# Designing a minibinder against UPF0102 protein A2297_09190

Our target was the bacterial UPF0102 protein A2297_09190. Its binding site spanned a helix, a neighbouring strand and nearby loops.

The target sequence: MVYYKKEVGKQGEDEAARYLRENGYEITDRNFRTRFGEIDIVALENKDIVFVEVKKRNNSSFGTAQAAVDFRKQGKLVKMAFQYIKSKNCGGANFRFDVLAISNGNIELIKNAFSARRGSYY

The starting binder, 75 residues long: EVYFMSSPDGIPFIAEPAEDGETWELVAFLVEEKEGGGRVQVYRYKAKSAEEALELARKFHRENSKSKELFIEVH

A model of the two together, with the target as the first chain:
């Protein structure tokens, strides 16, 4: 079925969550819905709120995982993050955006993949 | 509906109807960028209408931003 192969499926998201836990993240929310879209994973690392986008790469022809999250998606993720912060009353918190790319059985975690400033100017 | 507002220096706002169905809430976010991410402070204001919420956002922006531009999106 094409629909479960175009984006990361449940198995891919479960694998991502397991990898994050093994690397010191505490998962706080998954598939958090906002009116701007859905956040794949929200986690904590050393008190930082981390918004994680899980991405399936279409092989190595697309370069880095940072390049795989296009500019419009970055803007949506920023809006979703602030909706989350509002909803959870996370004033005073540190936060960031990570990307976790899954490709051919490999996982690449890119910390600080993009900033809220870059996404918000669109 | 919901208004998302932002400036070039990254001060976002969310304005939406309150749960009472009669008033609006403006939430302003001050983000201090730091290496590896940001630190966010959250400010909440009540407003009588969407227009008042937008006016509060513009006031907050004037007081807290070096940029004069404020972009408004409706969702």
């Amino acid at each position: 079925m094409v629909y479960y192969k175009k984006e990361v499926g449940k198995q891919g998201e479960d694998e991502a969550a397991r990898y994050l836990r093994e690397n010191g993240y505490e998962i706080t929310d998954r598939n958090f819905r906002t009116r701007f879209g859905e956040i794949d994973i929200v986690a904590l690392e050393n008190k930082d709120i981390v918004f994680v986008e899980v991405k399936k790469r279409n092989n190595s022809s697309f370069g880095t995982a940072q390049a795989a999250v296009d500019f419009r998606k970055q803007g949506k993720l920023v809006k979703m993050a602030f909706q989350y912060i509002k909803s959870k009353n996370c004033g005073g918190a540190n936060f960031r955006f990570d990307v976790l790319a899954i490709s051919n059985g490999n996982i690449e975690l890119i910390k600080n993949a993009f900033s809220a400033r870059r996404g918000s100017y669109y | 509906e919901v208004y998302f507002m932002s400036s070039p220096d990254g001060i976002p706002f969310i304005a939406e109807p309150a749960e009472d169905g009669e008033t609006w809430e403006l939430v302003a976010f001050l983000v201090e960028e730091k290496e590896g991410g940001g630190r966010v402070q959250v400010y909440r204001y009540k407003a009588k209408s969407a227009e008042e919420a937008l006016e509060l956002a513009r006031k907050f922006h004037r007081e807290n931003s070096k940029s004069k531009e404020l972009f408004i999106e409706v969702h």

The binder laid its sheet across Lys79, Phe82 and Lys86 of the target helix, while its fourth strand paired with the target backbone from Gly92 to Phe95. Every structure and outcome here came from prediction, not experiment. Each design was built on the best so far, which we will call the template.

## I14R and R44N

Binder Ile14, in strand 2, rested against target Phe82, Gln83 and Lys86. Binder Arg44, in strand 4, hydrogen-bonded to target Asn89 and the Lys86 backbone.

In the prediction, these replacements appeared severely detrimental to binding. No reliable pose emerged, so we can only suspect that arginine was unwelcome between an aromatic ring and a lysine.

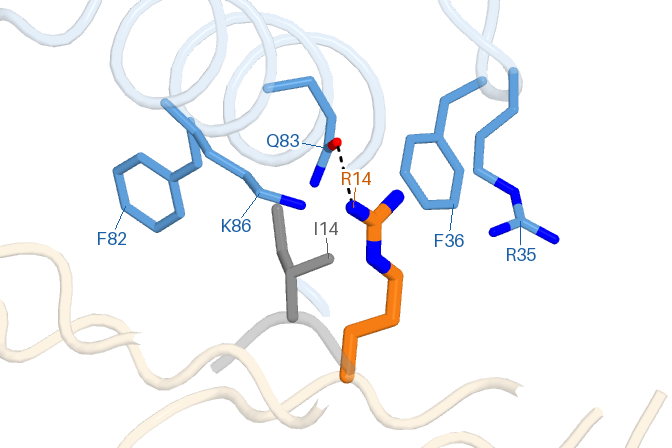
I14R near target Phe82, Gln83 and Lys86, with the old side chain gray, the new one orange and target residues blue. Here and below, any dashes link polar atoms that lie close in one sampled model; the text goes by what most predictions agree on, which may be fewer bonds.

## V2D and G38K

Binder Val2, in strand 1, touched target Arg35, and binder Gly38, in strand 4, paired with the backbone of target Phe95.

This variant probably bound less strongly, according to the model. Asp2 formed a salt bridge with target Arg35 and Lys38 reached target Ser115 and Ala116, but binder Glu25 lost its bridge to target Lys86. Perhaps stripping water from the new charges cost more than they returned.

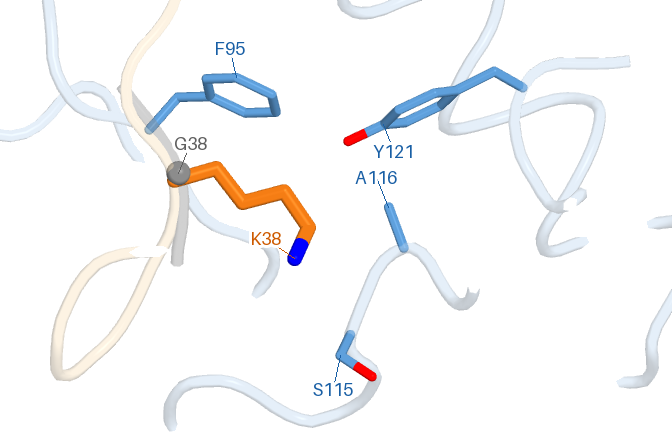
G38K beside target Phe95, Ser115 and Ala116.

## F4M and S7P

In binder strand 1, Phe4 lay against target Phe36 and Lys79, while Ser7 had no regular partner.

Under these replacements, predicted affinity hardly moved, and the template stayed. Met4 kept the same neighbours and Pro7 remained unengaged, suggesting that another hydrophobic side chain could stand in for the ring.

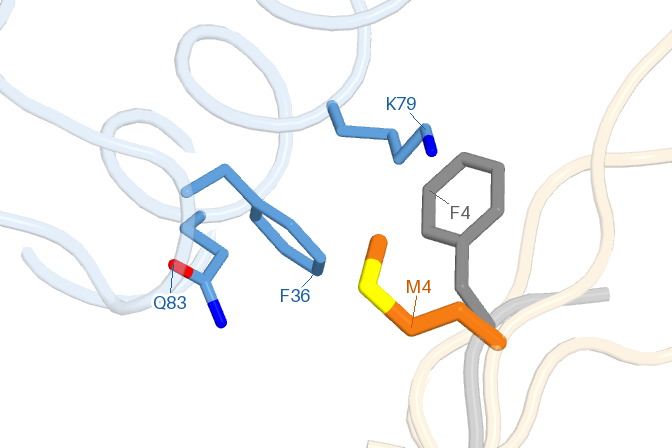
F4M beside target Phe36, Lys79 and Gln83.

## V2A and E73D

Binder Val2 leaned on target Arg35, and binder Glu73, in strand 5, formed a salt bridge with target Lys79.

Shortening both appeared inconsequential for predicted binding, and neither replacement was kept. Both interactions survived, which may explain the tolerance.

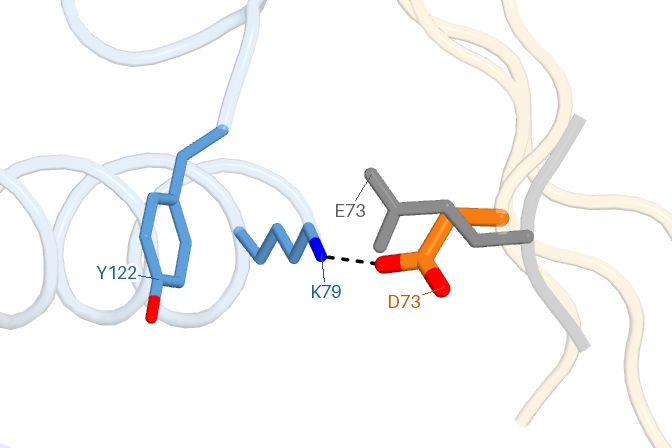
E73D with target Lys79 and Tyr122.

## P12Y and E33P

Binder Pro12, in strand 2, met target Phe82, and binder Glu33, in strand 3, lay against target Arg117.

The variant probably bound more strongly, by the model's estimate, and became the template. Tyr12 kept the Phe82 contact and hydrogen-bonded to the target backbone at Arg117 and Arg118, while Pro33 disengaged. Binder Pro8 and Gly36 also gained hydrogen bonds to the target. Tyrosine plausibly tied helix and loop together, although neither replacement was tested alone.

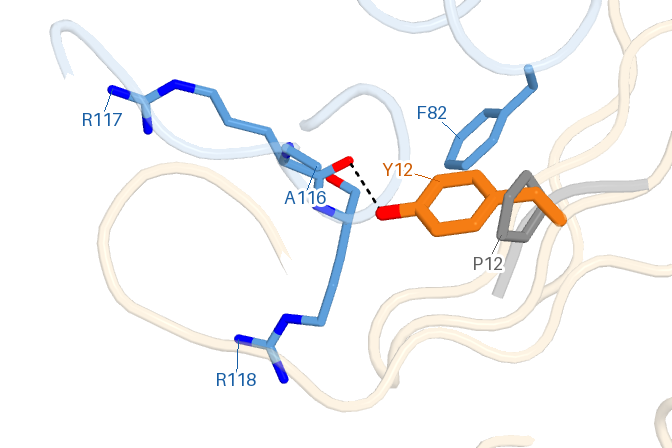
P12Y with target Phe82, Ala116, Arg117 and Arg118.

## V40L and H75L

Binder Val40, in strand 4, nestled against target Ile85 and Phe95, its backbone bonded to target Gly92 and Ala93. The binder's terminal His75 touched target Phe36 and Lys79.

Under this pair, computed affinity moved sharply downward. Leu40 added target Phe82, and Leu75 exchanged target Lys79 for Arg35. Crowding beside the paired strands or loss of the polar histidine might have been responsible; the contacts did not settle it.

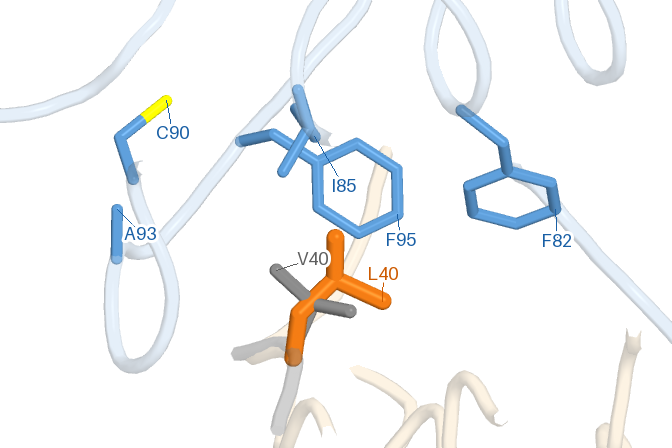
V40L among target Phe82, Ile85 and Phe95.

## Y12F and F29Y

Binder Tyr12 touched target Phe82 and bonded to the loop backbone. Binder Phe29, in strand 3, covered target Phe82 and Lys86.

The replacements appeared to matter little for modelled binding, so the template stood. Phe12 lost its hydrogen bonds but still lay along the loop, and Tyr29 bonded to the target's Phe82 backbone. The ring at position 12 may have mattered more than its hydroxyl, unless Tyr29 compensated.

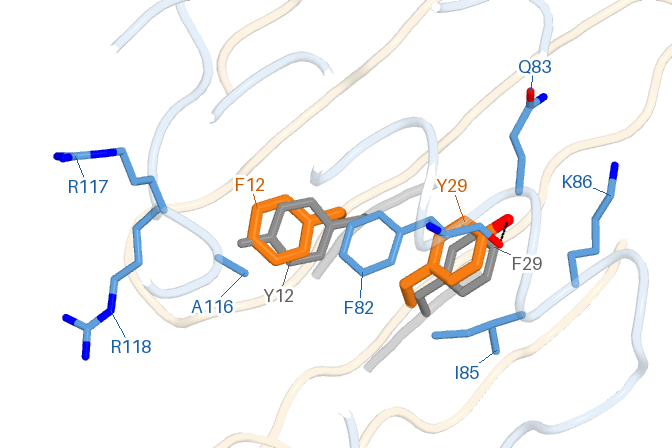
Y12F and F29Y around target Phe82, Lys86 and Ala116 to Arg118.

## F4Y and S7Y

Binder Phe4 now contacted target Phe36, Lys79 and Phe82, while binder Ser7 grazed target Arg118 and Gly119.

The double tyrosine variant was predicted to bind less strongly. Tyr4 lost target Phe36, Tyr7 found no lasting partner, and the hydrogen bonds from binder Pro8 and Gly36 disappeared. The extra bulk may have shifted the sheet.

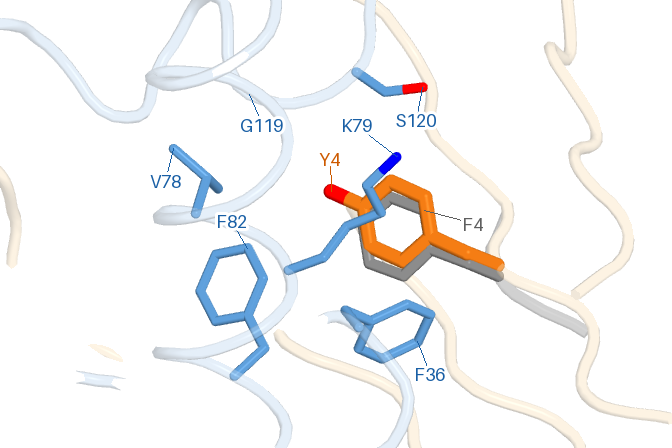
F4Y near target Phe36, Lys79 and Phe82.

## Y12H and F29L

Binder Tyr12 and Phe29 shared target Phe82, and also reached target Arg118 and Lys86, respectively.

Under these replacements, expected affinity fell steeply. His12 and Leu29 each held only Phe82. Since exchanging phenylalanine and tyrosine had been tolerated, the reach of a large ring probably counted at one or both positions.

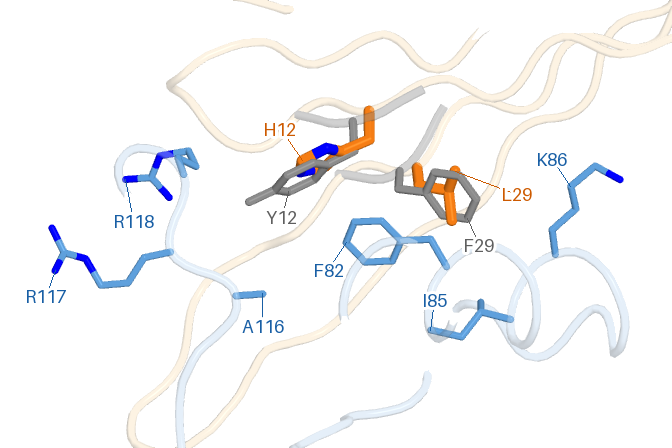
Y12H and F29L with target Phe82, Lys86 and Arg118.

## F4Q and V40T

Binder Phe4 sat among target Phe36, Lys79 and Phe82, and binder Val40 against target Ile85 and Phe95.

Making both polar appeared highly detrimental to predicted binding. Gln4 lost Phe82; Thr40 picked it up but gave up Ile85 and the backbone bond to target Ala93. Polar groups were presumably a poor match for these greasy surfaces.

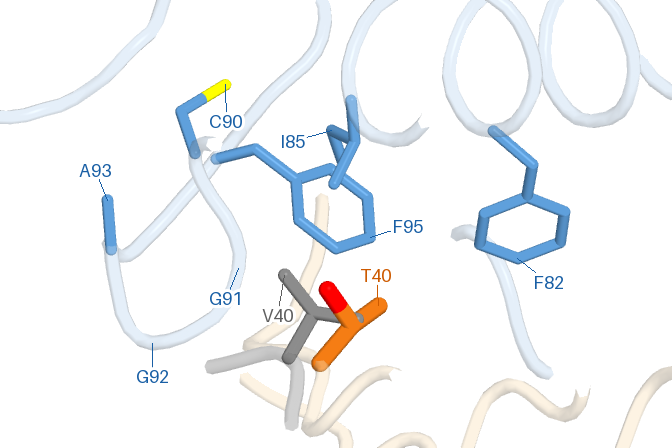
V40T beside target Phe82, Ile85, Ala93 and Phe95.

## V31E and H75L

Binder Val31, in strand 3, touched target Phe82 and Phe95, while binder His75 met target Phe36 and Lys79.

This variant probably bound far less strongly, the model indicated. The pose changed, with Glu31 bonding to the target backbone at Ala116 and Arg117, though Leu75 kept its neighbours. A carboxylate likely could not settle between the aromatic rings, but H75L had now featured in two large losses and remained suspect too.

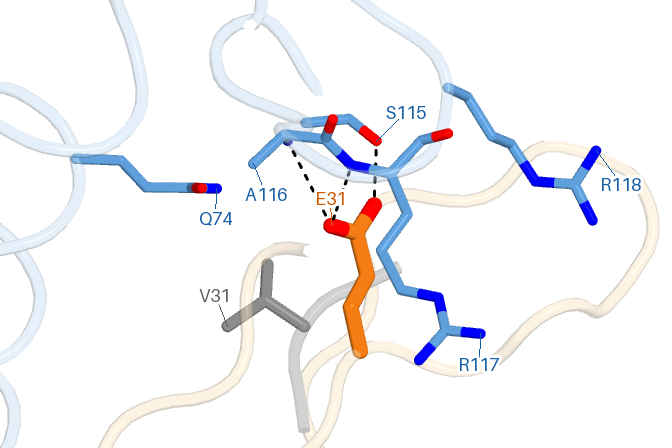
V31E near target Ser115 to Arg118, with the old binder laid onto the new pose.

## R44K and F71Y

Binder Arg44 bonded to target Asn89 and the Lys86 backbone, whereas binder Phe71, in strand 5, had no consistent contact.

Under this pair, modelled affinity stayed about level, and the template was retained. Lys44 kept only the Asn89 bond, and Tyr71 remained idle. Arginine's extra backbone bond therefore seemed dispensable.

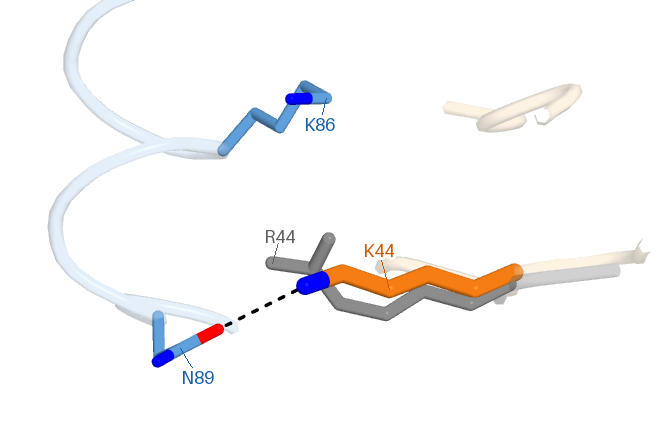
R44K beside target Lys86 and Asn89.

## F71D and E73Y

In binder strand 5, Phe71 was still unengaged, and Glu73 still bridged to target Lys79.

These replacements appeared beneficial to predicted binding, and this design became the template. Tyr73 traded the salt bridge for contact with target Tyr121 and Tyr122, while binder His75 gained a hydrogen bond to Lys79. Aromatic packing was the likely reason, although Asp71, without a partner, could have helped by preserving the net charge.

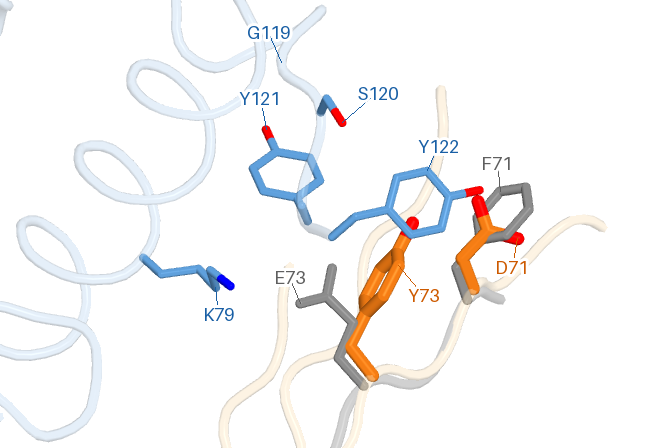
E73Y and F71D with target Lys79, Tyr121 and Tyr122.

## F4Q and I14L

In this template, binder Phe4 touched target Lys79, Phe82 and Tyr121, and binder Ile14 touched target Phe82 and Gln83.

The variant was expected to bind much less strongly. Both new side chains merely brushed the target, and neither reached Phe82. Uncovering that ring probably loosened the centre of the interface.

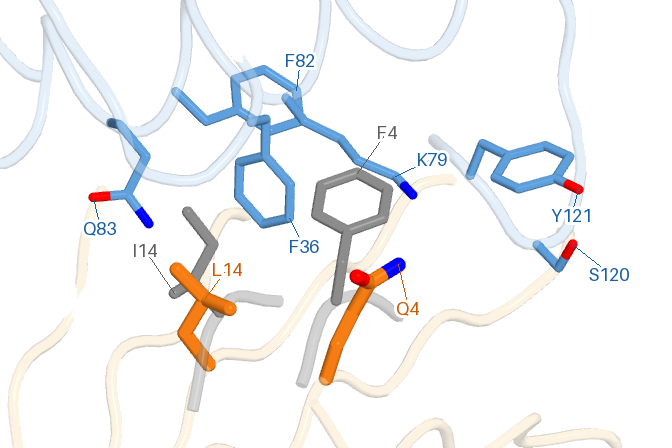
F4Q and I14L near target Phe36, Lys79, Phe82 and Gln83.

## D9S and R39L

Asp9, in a binder loop, skimmed target Arg117. Binder Arg39, in strand 4, made only glancing contact with target Gly92 through Phe95.

Under these replacements, computed affinity dropped a long way. The model found no dependable pose, and such light contacts did not explain the loss.

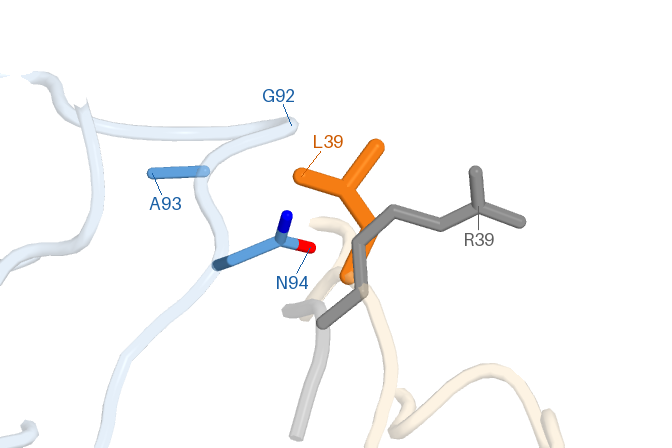
R39L near target Gly92, Ala93 and Asn94, with the variant laid onto the earlier design's pose.

## G38L and V40A

Binder Gly38 and Val40 supplied the backbone pairing, with Val40 also resting on target Ile85 and Phe95.

The pair appeared inconsequential for predicted binding and was not carried forward. Ala40 lost target Ile85 and the Gly92 bond, while Leu38 added side-chain contact with target Phe95 and Ala116. Gain and loss may have cancelled.

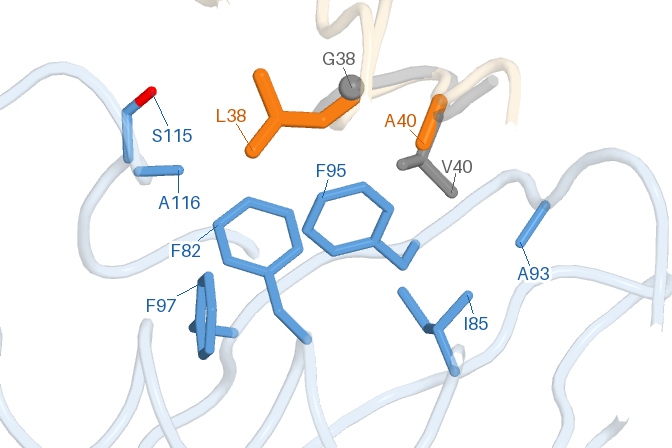
V40A and G38L with target Ile85, Phe95 and Ala116.

## What this target wanted

The best design carried P12Y, E33P, F71D and E73Y. It was predicted to bind far better than the starting binder, with a confidently modelled interface.

Its sequence: EVYFMSSPDGIYFIAEPAEDGETWELVAFLVEPKEGGGRVQVYRYKAKSAEEALELARKFHRENSKSKELDIYVH

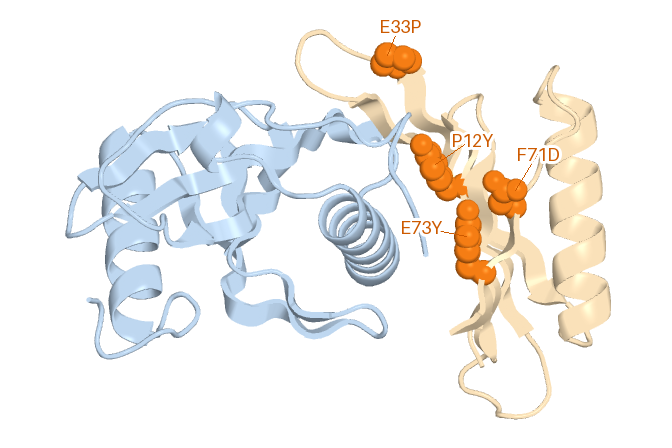
The final complex, with the target pale blue, the binder pale orange and side chains that differ from the start as orange spheres.

So what should we take away? The predictions favoured a hydrophobic cover over target Phe82: a nonpolar residue at binder position 4, phenylalanine or tyrosine at 12 and 29, isoleucine at 14 and valine at 31. They also favoured reaching the target's C-terminal loop, with binder Tyr12 along its backbone and Tyr73 against its tyrosines.

Beside that core, binder positions 38 and 40 paired with the target strand, with a small nonpolar side chain preferred at 40. Around the rim, the best design kept binder Glu16 and Glu25 facing target Lys86, a long hydrogen-bond donor at 44 facing target Asn89, and His75 facing target Lys79.

The predictions went against designs that put polar or charged residues into the hydrophobic cover, shrank the rings at 12 and 29, placed leucine at 75, or replaced binder Asp9 and Arg39 together. Because replacements always came in pairs, each preference at a single position remained an inference.